# Interface edits in a nanobody designed against CopZ

The target was the copper chaperone CopZ from Sporomusa.

Target sequence: MGPRYMIDNSKINFTLTVEGMTCEHCKNTVESKIIALYGVDSAVADLATKTLKVDFDPNCITLRDIMAAISEEGYSADL

Starting nanobody (VHH), numbered sequentially: QVQLVETGGGLVQAGGSLRLSCATSGFTYGIYLMGWYRQAPGKERELVASISDYGRAIYADSVKGRFTISRDNAKNTISLEMNSLKPDDTAVYYCNIGDLFNGYYYNWGQGTQVTVSS

This is the structural model for those sequences.
Amino acid sequence: MGPRYMIDNSKINFTLTVEGMTCEHCKNTVESKIIALYGVDSAVADLATKTLKVDFDPNCITLRDIMAAISEEGYSADL
Amino acid sequence: QVQLVETGGGLVQAGGSLRLSCATSGFTYGIYLMGWYRQAPGKERELVASISDYGRAIYADSVKGRFTISRDNAKNTISLEMNSLKPDDTAVYYCNIGDLFNGYYYNWGQGTQVTVSS
């Protein structure tokens, strides 16, 4: 059992680049998938910038997990 | 796996300065969030300052304008410059690092004691 990460105690706001979001349906699919993950408080995609802004609890979920979930929907996430 | 060693604490009079240093054994691949925390006797550990690979440095309101966090990648160190110290700054100071991409979290070290006399 590893030690807990304690920086800020709440959540991290991070922005990912997401390739393949070309329409509102794409945006909604990505947002819905990511907001449903345990440890994610918000997920807001922007079609113009091809980004996803995620607020998440690093004690519950990692960026690797979030990126894997995006890949499951058929999109490509980059840091 | 990354080892953290805090140094630079000591006894200083109010209005004085100290520079804390956190030496690491090196960084692996990851997206890091790094911070300094402090804990006074009988109180919870609180965030003092943080710096990251992806954003601006963040400071607790109680230290804004007095403390500066910095990172030196060549030396694998994270530093906290503390100016205009007050007795209320008395605490054990800890550094911590988290890898947000891989989810690796580090054990808290022993910390370094800072005591500010009036």
């Amino acid at each position: 059992m590893g030690p807990r990460y304690m920086i800020d105690n709440s959540k991290i706001n991070f922005t990912l680049t997401v390739e393949g979001m070309t329409c509102e349906h794409c945006k909604n699919t990505v947002e819905s998938k990511i907001i449903a993950l345990y440890g994610v408080d918000s997920a807001v995609a922007d079609l113009a910038t091809k980004t996803l802004k995620v607020d998440f609890d690093p004690n519950c979920i990692t960026l690797r997990d979030i990126m894997a979930a995006i890949s499951e929907e058929g999109y490509s996430a980059d840091l | 796996q990354v080892q953290l060693v805090e140094t630079g604490g000591g006894l200083v009079q109010a209005g004085g300065s100290l520079r804390l240093s956190c030496a690491t054994s090196g960084f692996t691949y990851g997206i890091y969030l790094m911070g300094w925390y402090r804990q006074a006797p009988g109180k919870e550990r609180e965030l003092v300052a943080s710096i990251s690979d992806y954003g601006r440095a963040i400071y607790a309101d109680s230290v804004k304008g007095r403390f500066t966090i910095s990172r030196d990648n060549a030396k694998n160190t994270i530093s906290l410059e503390m100016n205009s110290l007050k007795p209320d700054d008395t605490a054990v100071y800890y550094c911590n690092i988290g890898d947000l991409f891989n989810g690796y979290y580090y054990n808290w070290g022993q910390g370094t004691q800072v005591t500010v006399s009036s």

All structures were generated by modelling, and effects on binding were predicted by scoring them rather than measured.

## The CDR2 and CDR3 loops

The first design put glutamine in place of Tyr54, asparagine in place of Ile58, arginine in place of Gly98 and leucine in place of Phe101. It ranked better than the start and became the incumbent, the design on which further edits were made. Gln54 stayed against target Phe14, left target Ile12 and gained a hydrogen bond to the backbone of target Thr15. Where glycine had only grazed target Tyr5, Arg98 lay against target Pro58 and hydrogen-bonded to its backbone and to target Asn59. Leu101 lost contact with target Met67 but kept the target's Leu63, Arg64 and Leu79, and its backbone gained a hydrogen bond to target Thr62.

Binder position 58 made no lasting contact with either side chain. The pose shifted: binder Arg56 met target Asn13, binder Tyr37 left target Ile7, and binder Tyr105 lost its hydrogen bond to target Pro58. The new polar contacts may have helped, but no single edit could be credited from this comparison.

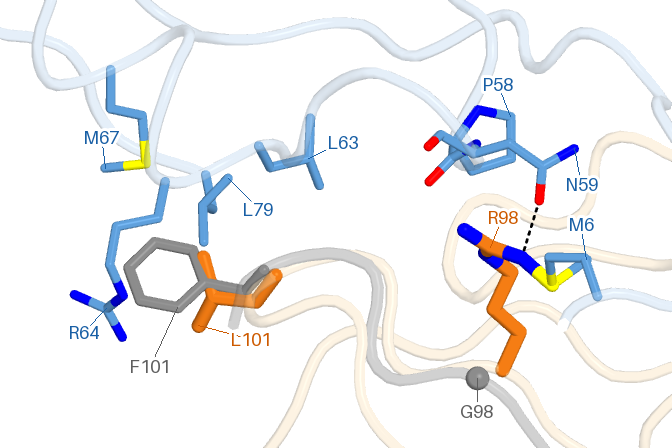
Leucine in place of Phe101 and arginine in place of Gly98, with old side chains gray, new ones orange and target residues, including Pro58, Asn59, Leu63 and Arg64, blue. The close-ups each come from a single predicted structure, whose polar contacts are dashed; the description keeps to bonds found in a majority of the models.

Serine in place of Arg56 was predicted to boost binding and was carried forward. The arginine had rested on target Asn13 and hydrogen-bonded to it, whereas serine hardly reached it. Binder Tyr105 also lost contact with target Arg4. These losses did not explain the gain, although holding a long, charged side chain at an interface can cost more than its contacts return.

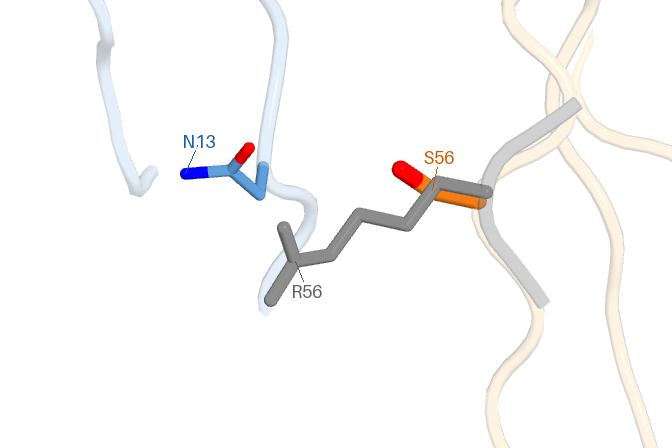
Serine in place of Arg56, beside target Asn13.

Threonine in place of Ala57 left the ranking about the same and was not kept. Neither side chain engaged the target consistently, so the added hydroxyl and methyl groups apparently had nothing to act on.

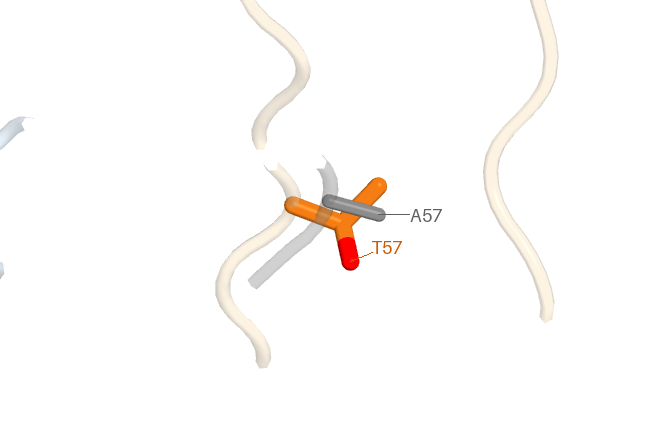
Threonine in place of Ala57, with no target residue close enough to draw.

With glycine in place of Leu101, the design was a far poorer predicted binder. The backbone hydrogen bonds to target Thr62 and Arg64 survived, but packing against target Leu63, Arg64 and Leu79 disappeared and the pose shifted. Backbone pairing alone therefore seemed insufficient without a side chain to cover this largely nonpolar patch.

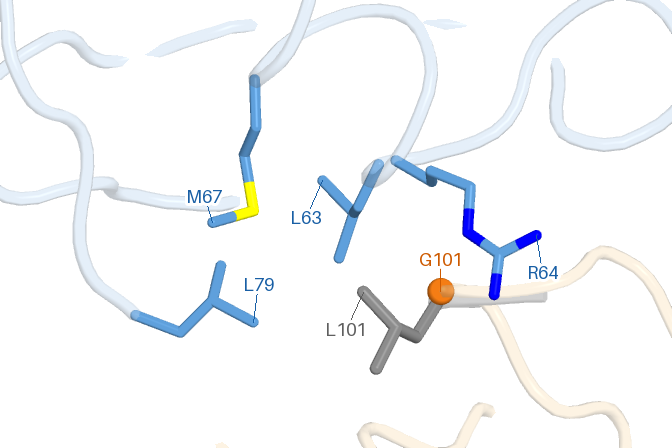
Glycine in place of Leu101, with target Leu63, Arg64, Met67 and Leu79.

## The surface around target Phe14

Alanine in place of Ile31, together with threonine in place of Ser52, was superior by the score and gave the next incumbent. Ala31 still touched target Phe14 and Leu79 but no longer reached Leu63. Thr52 brushed target Ile12, Asn13 and Phe14, where serine had made no stable contact. Binder Asp53 and Leu100 also settled against target Phe14, suggesting a closer fit around that ring, although the two edits were not tested separately.

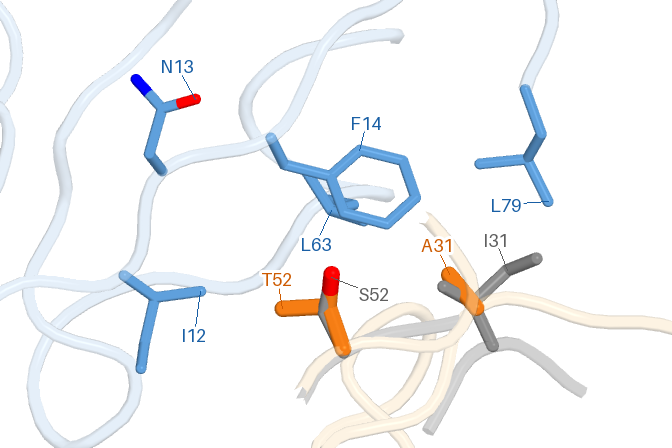
Alanine in place of Ile31 and threonine in place of Ser52, with target Ile12, Asn13, Phe14, Leu63 and Leu79.

Tyrosine in place of Gln54, a return to the starting residue, ranked far worse. Glutamine had contacted target Phe14 and Thr15 and hydrogen-bonded to the Thr15 backbone, while tyrosine retained only Phe14. Binder Asp53 came off that ring, though binder Tyr29 gained contact with target Leu79. A slim, flexible amide probably suited the backbone of this target strand better than a bulky phenol.

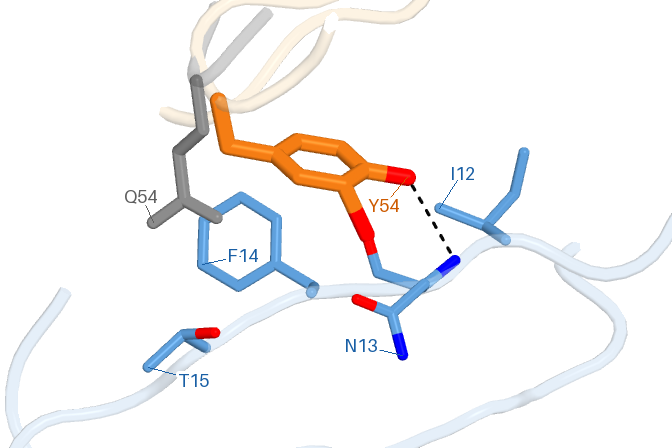
Tyrosine in place of Gln54, along target Ile12 to Thr15.

## CDR3 along target Pro58 to Arg64

Glutamate in place of Tyr105 made little difference to predicted binding, and the incumbent stood. Tyrosine had hydrogen-bonded to target Asn59, whereas glutamate found no regular partner, so that bond appeared to contribute little.

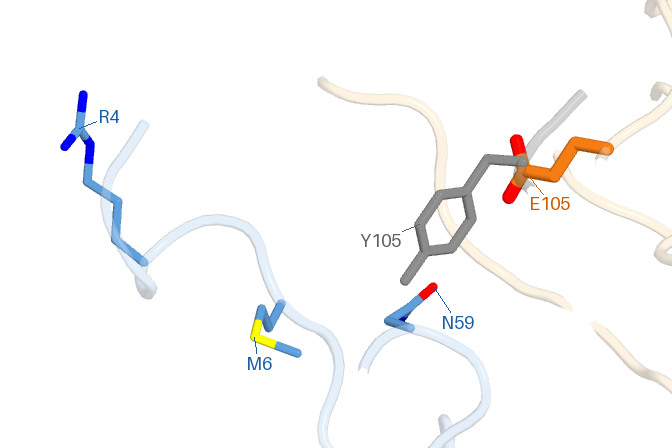
Glutamate in place of Tyr105, with target Arg4, Met6 and Asn59.

A design with phenylalanine in place of Arg98 ranked about level with the incumbent and was not adopted. The hydrogen bond to target Asn59 was lost, and the ring only skimmed target Pro58. Binder Leu100 gained contacts with target Ile12 and Phe56, while binder Asp53 left target Phe14. Either the arginine's contacts were dispensable or the new packing offset their loss.

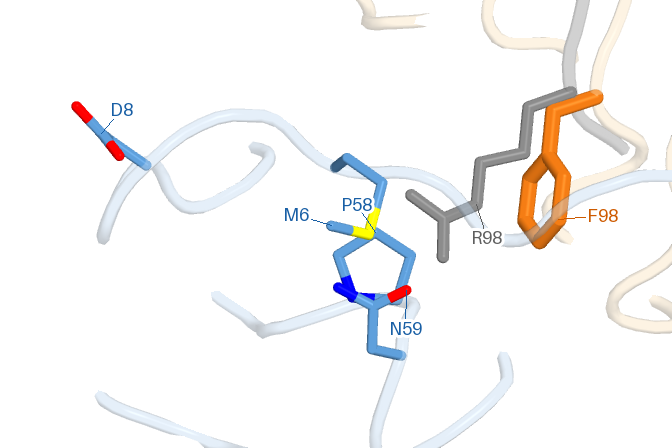
Phenylalanine in place of Arg98, with target Met6, Asp8, Pro58 and Asn59.

Lysine in place of Leu101 was predicted to diminish binding. It preserved the backbone hydrogen bonds and still lay against target Arg64 and Leu79, but it lost target Leu63 and brought a positive charge close to that of Arg64. Its methylene groups probably replaced part of leucine's packing, which would explain a smaller penalty than glycine's.

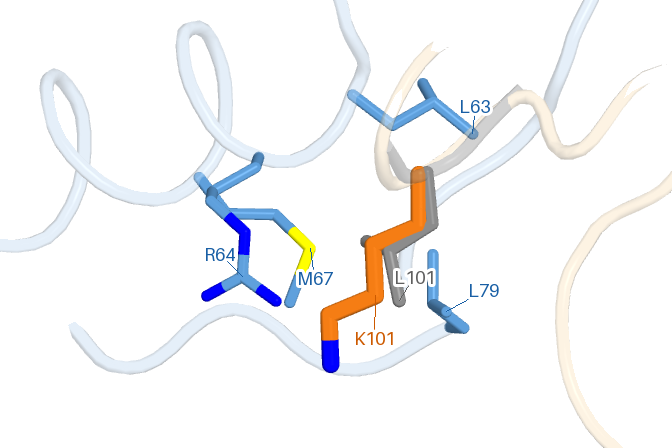
Lysine in place of Leu101, with target Leu63, Arg64, Met67 and Leu79.

The next design combined isoleucine in place of Gly30, leucine in place of Gln54, serine in place of Leu101 and glutamate in place of Asn107. It was far inferior by the score, and no reliable binding pose emerged. Binder positions 30 and 107 had held no steady contacts, so losing the Gln54 amide and the Leu101 packing was a plausible but unproven cause.

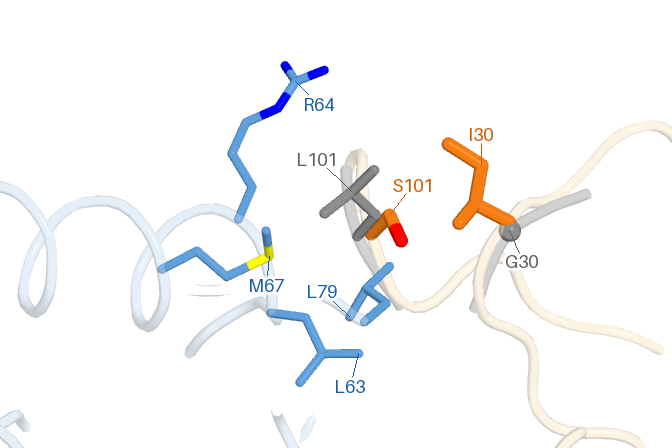
Serine in place of Leu101 and isoleucine in place of Gly30, with target Leu63, Arg64, Met67 and Leu79.

Tyrosine in place of Leu100 gave a much poorer predicted binder. It kept leucine's contacts with target Phe14 and Leu63, including the backbone hydrogen bond to Leu63, and also reached target Ile12 and Phe56. However, binder Ala31 lost target Phe14 and Leu79, and binder Asp53 lost Phe14. The larger ring seemed to win its own contacts by displacing the neighbouring loops.

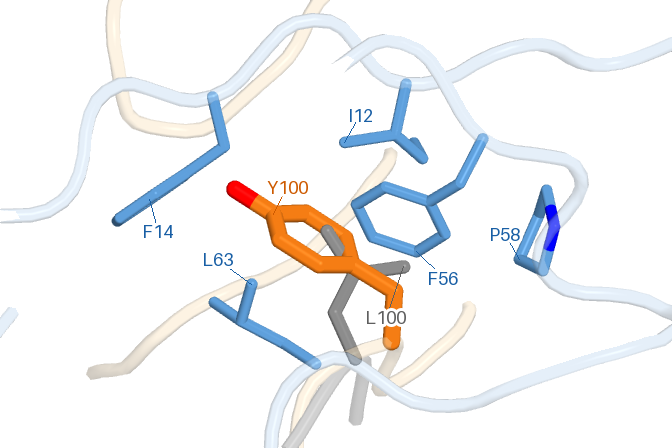
Tyrosine in place of Leu100, among target Ile12, Phe14, Phe56, Pro58 and Leu63.

With glutamine in place of Tyr105, the ranking was essentially unchanged and the incumbent remained. The hydrogen bond to target Asn59 gave way to a glancing contact with target Tyr5. Binder Tyr29 met target Leu79, and binder Asp53 left target Phe14. Like the glutamate edit, this suggested a tolerant position.

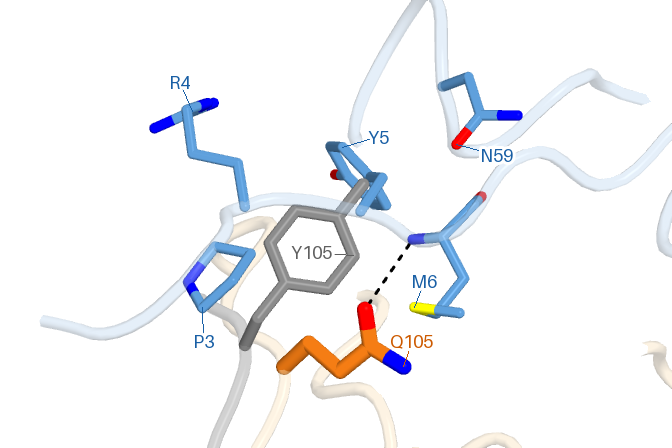
Glutamine in place of Tyr105, with target Pro3 to Met6 and Asn59.

## Contacts across the three CDRs

Pairing tyrosine in place of Gln54 with lysine in place of Arg98 was predicted to diminish binding greatly. Tyr54 lost the hydrogen bond to target Thr15, and Lys98 stayed on target Pro58 without bonding to Asn59. Binder Asp53 and Leu100 both left target Phe14, while binder Tyr29 gained target Leu79. The tyrosine alone had already carried a large penalty, so the lysine was not necessarily harmful.

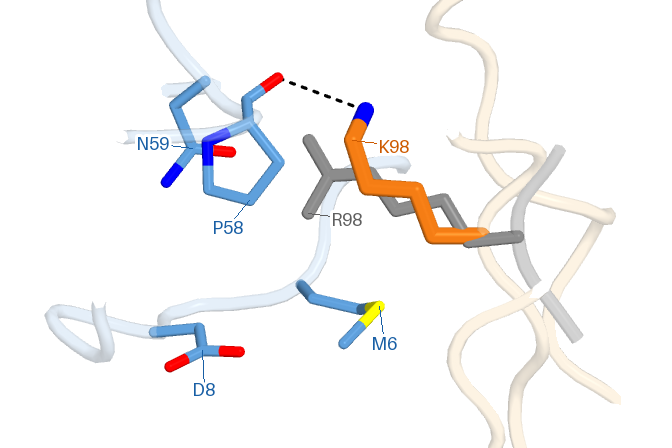
Lysine in place of Arg98, with target Met6, Asp8, Pro58 and Asn59.

Another design carried phenylalanine in place of Tyr29, isoleucine in place of Leu33, valine in place of Asn58 and glutamate in place of Leu101. It ranked far worse and could not be placed on the target with confidence. In the incumbent, Leu33 had rested on target Ile12, while Tyr29 and Asn58 made little or no contact. A carboxylate may have suited the nonpolar site of binder Leu101 poorly, even beside target Arg64, but its effect was not isolated.

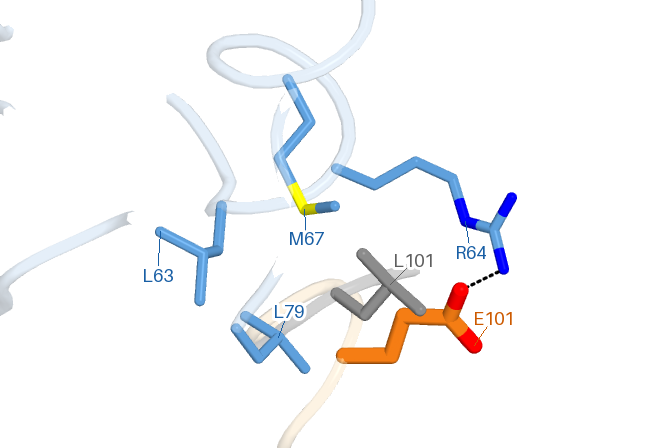
Glutamate in place of Leu101, with target Leu63, Arg64, Met67 and Leu79.

Phenylalanine in place of Gln54, tryptophan in place of Asn58, valine in place of Leu100 and methionine in place of Gly103 together made a far poorer predicted binder. Its pose was too uncertain to assign contacts. The edits removed the amide that bonded to target Thr15, shortened a side chain lying on target Phe14 and Leu63, and added bulk at two lightly touching positions. Any of these could have contributed.

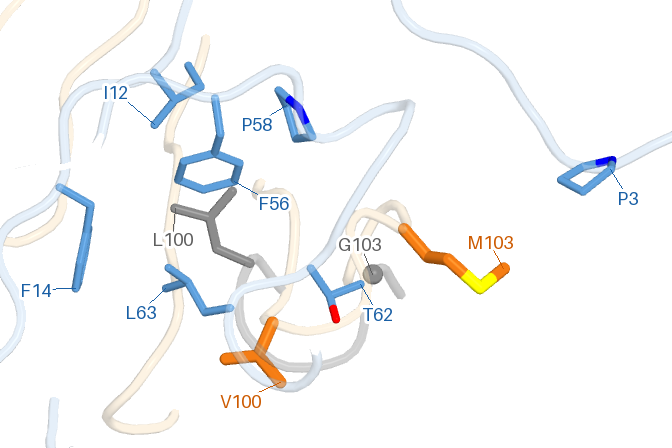
Valine in place of Leu100 and methionine in place of Gly103, laid onto the incumbent's pose, with target residues including Ile12, Phe14, Thr62 and Leu63.

Serine in place of Gly30 ranked better, and this design became the incumbent. Serine lightly touched target Leu79, where glycine had made no lasting contact. Binder Tyr37 also gained packing against target Ile7, and binder Leu100 against target Ile12. With so little direct contact, the benefit may have been indirect, perhaps from a less flexible CDR1.

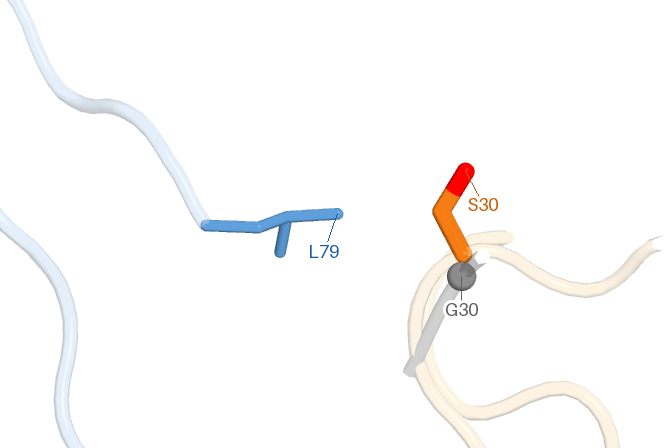
Serine in place of Gly30, near target Leu79.

Asparagine in place of Asp53, combined with glycine in place of Arg98, was inferior by the score. Binder position 53 lost target Phe14, position 98 lost target Pro58 and Asn59, and the nanobody adopted a different pose. Since phenylalanine had been tolerated at 98, bulk there may have mattered more than charge, though the edit at 53 could also have been responsible.

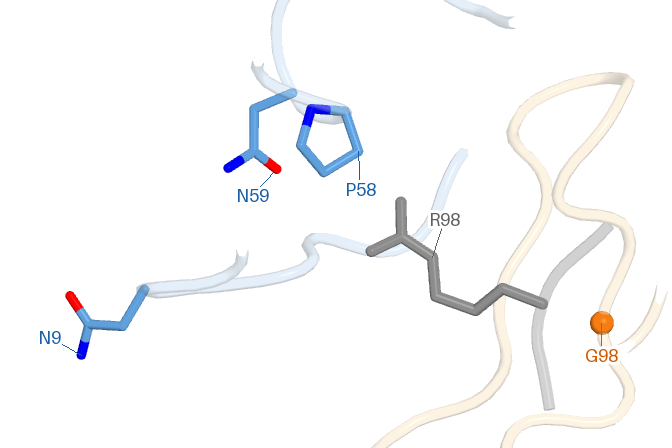
Glycine in place of Arg98, with target Asn9, Pro58 and Asn59.

Tyrosine in place of Gln54, now made on the Ser30 incumbent, was predicted to diminish binding sharply. The tyrosine stayed on target Phe14 and hydrogen-bonded to the backbone of target Asn13 instead of Thr15, while binder Asp53 and Leu100 lost their contacts with Phe14. A bond elsewhere on the strand apparently could not substitute for the arrangement that glutamine supported.

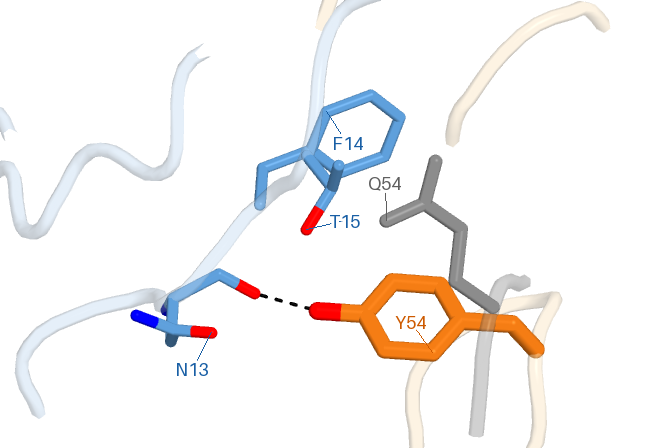
Tyrosine in place of Gln54, with target Asn13, Phe14 and Thr15.

A design with tyrosine in place of Gln54 and asparagine in place of Tyr106 ranked far worse. Tyr54 again exchanged the bond to target Thr15 for one to Asn13. Tyr106 had lain against target Ile7 and hydrogen-bonded to its backbone, and asparagine did neither. Binder Tyr37 also left Ile7, and binder Asp53 left target Phe14. Because the edit at 54 was so costly alone, the contribution of Tyr106 remained unresolved.

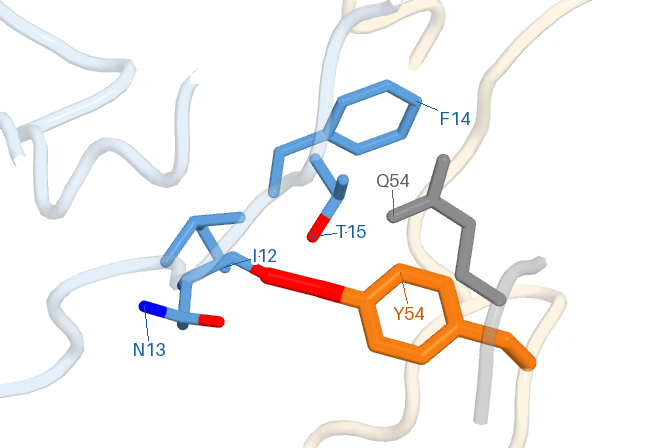
Tyrosine in place of Gln54, beside target Ile12, Asn13, Phe14 and Thr15.

## The whole interface

The best design was the Ser30 incumbent, a far better predicted binder than the start. Its retained edits gave Ser30, Ala31, Thr52, Gln54, Ser56, Asn58, Arg98 and Leu101, and its interface was modelled with confidence.

Best design: QVQLVETGGGLVQAGGSLRLSCATSGFTYSAYLMGWYRQAPGKERELVASITDQGSANYADSVKGRFTISRDNAKNTISLEMNSLKPDDTAVYYCNIRDLLNGYYYNWGQGTQVTVSS

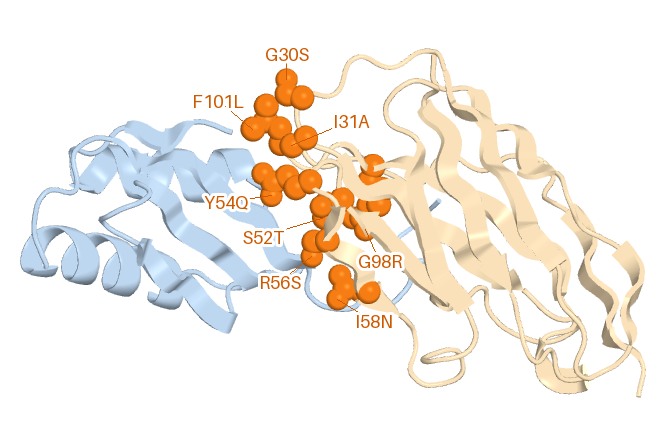
The whole complex, with the target pale blue, the binder pale orange and side chains that differ from the start as orange spheres.

The predictions favored a binder that covered the target's nonpolar Ile12, Phe14, Leu63 and Leu79 while hydrogen-bonding to the nearby backbone. Three binder positions had the clearest requirements. Position 54 favored glutamine, whose amide reached the backbone of target Thr15. Positions 100 and 101 favored leucines, medium-sized aliphatic residues that packed against the target while their backbones paired with target Leu63 and Arg64.

Among the supporting binder positions, the predictions favored serine at 30 and 56, and alanine at 31 together with threonine at 52. Position 98 accepted arginine or phenylalanine, and positions 57 and 105 tolerated the edits tried. Binder Tyr37, Arg45, Tyr106 and Trp108 gathered around target Ile7, but none was edited alone.

The predictions disfavored tyrosine at 54 or 100, glycine or lysine at 101, and glycine at 98 combined with asparagine at 53. Extra contacts from a larger side chain did not ensure a better ranking, particularly when neighbouring residues lost their fit around target Phe14.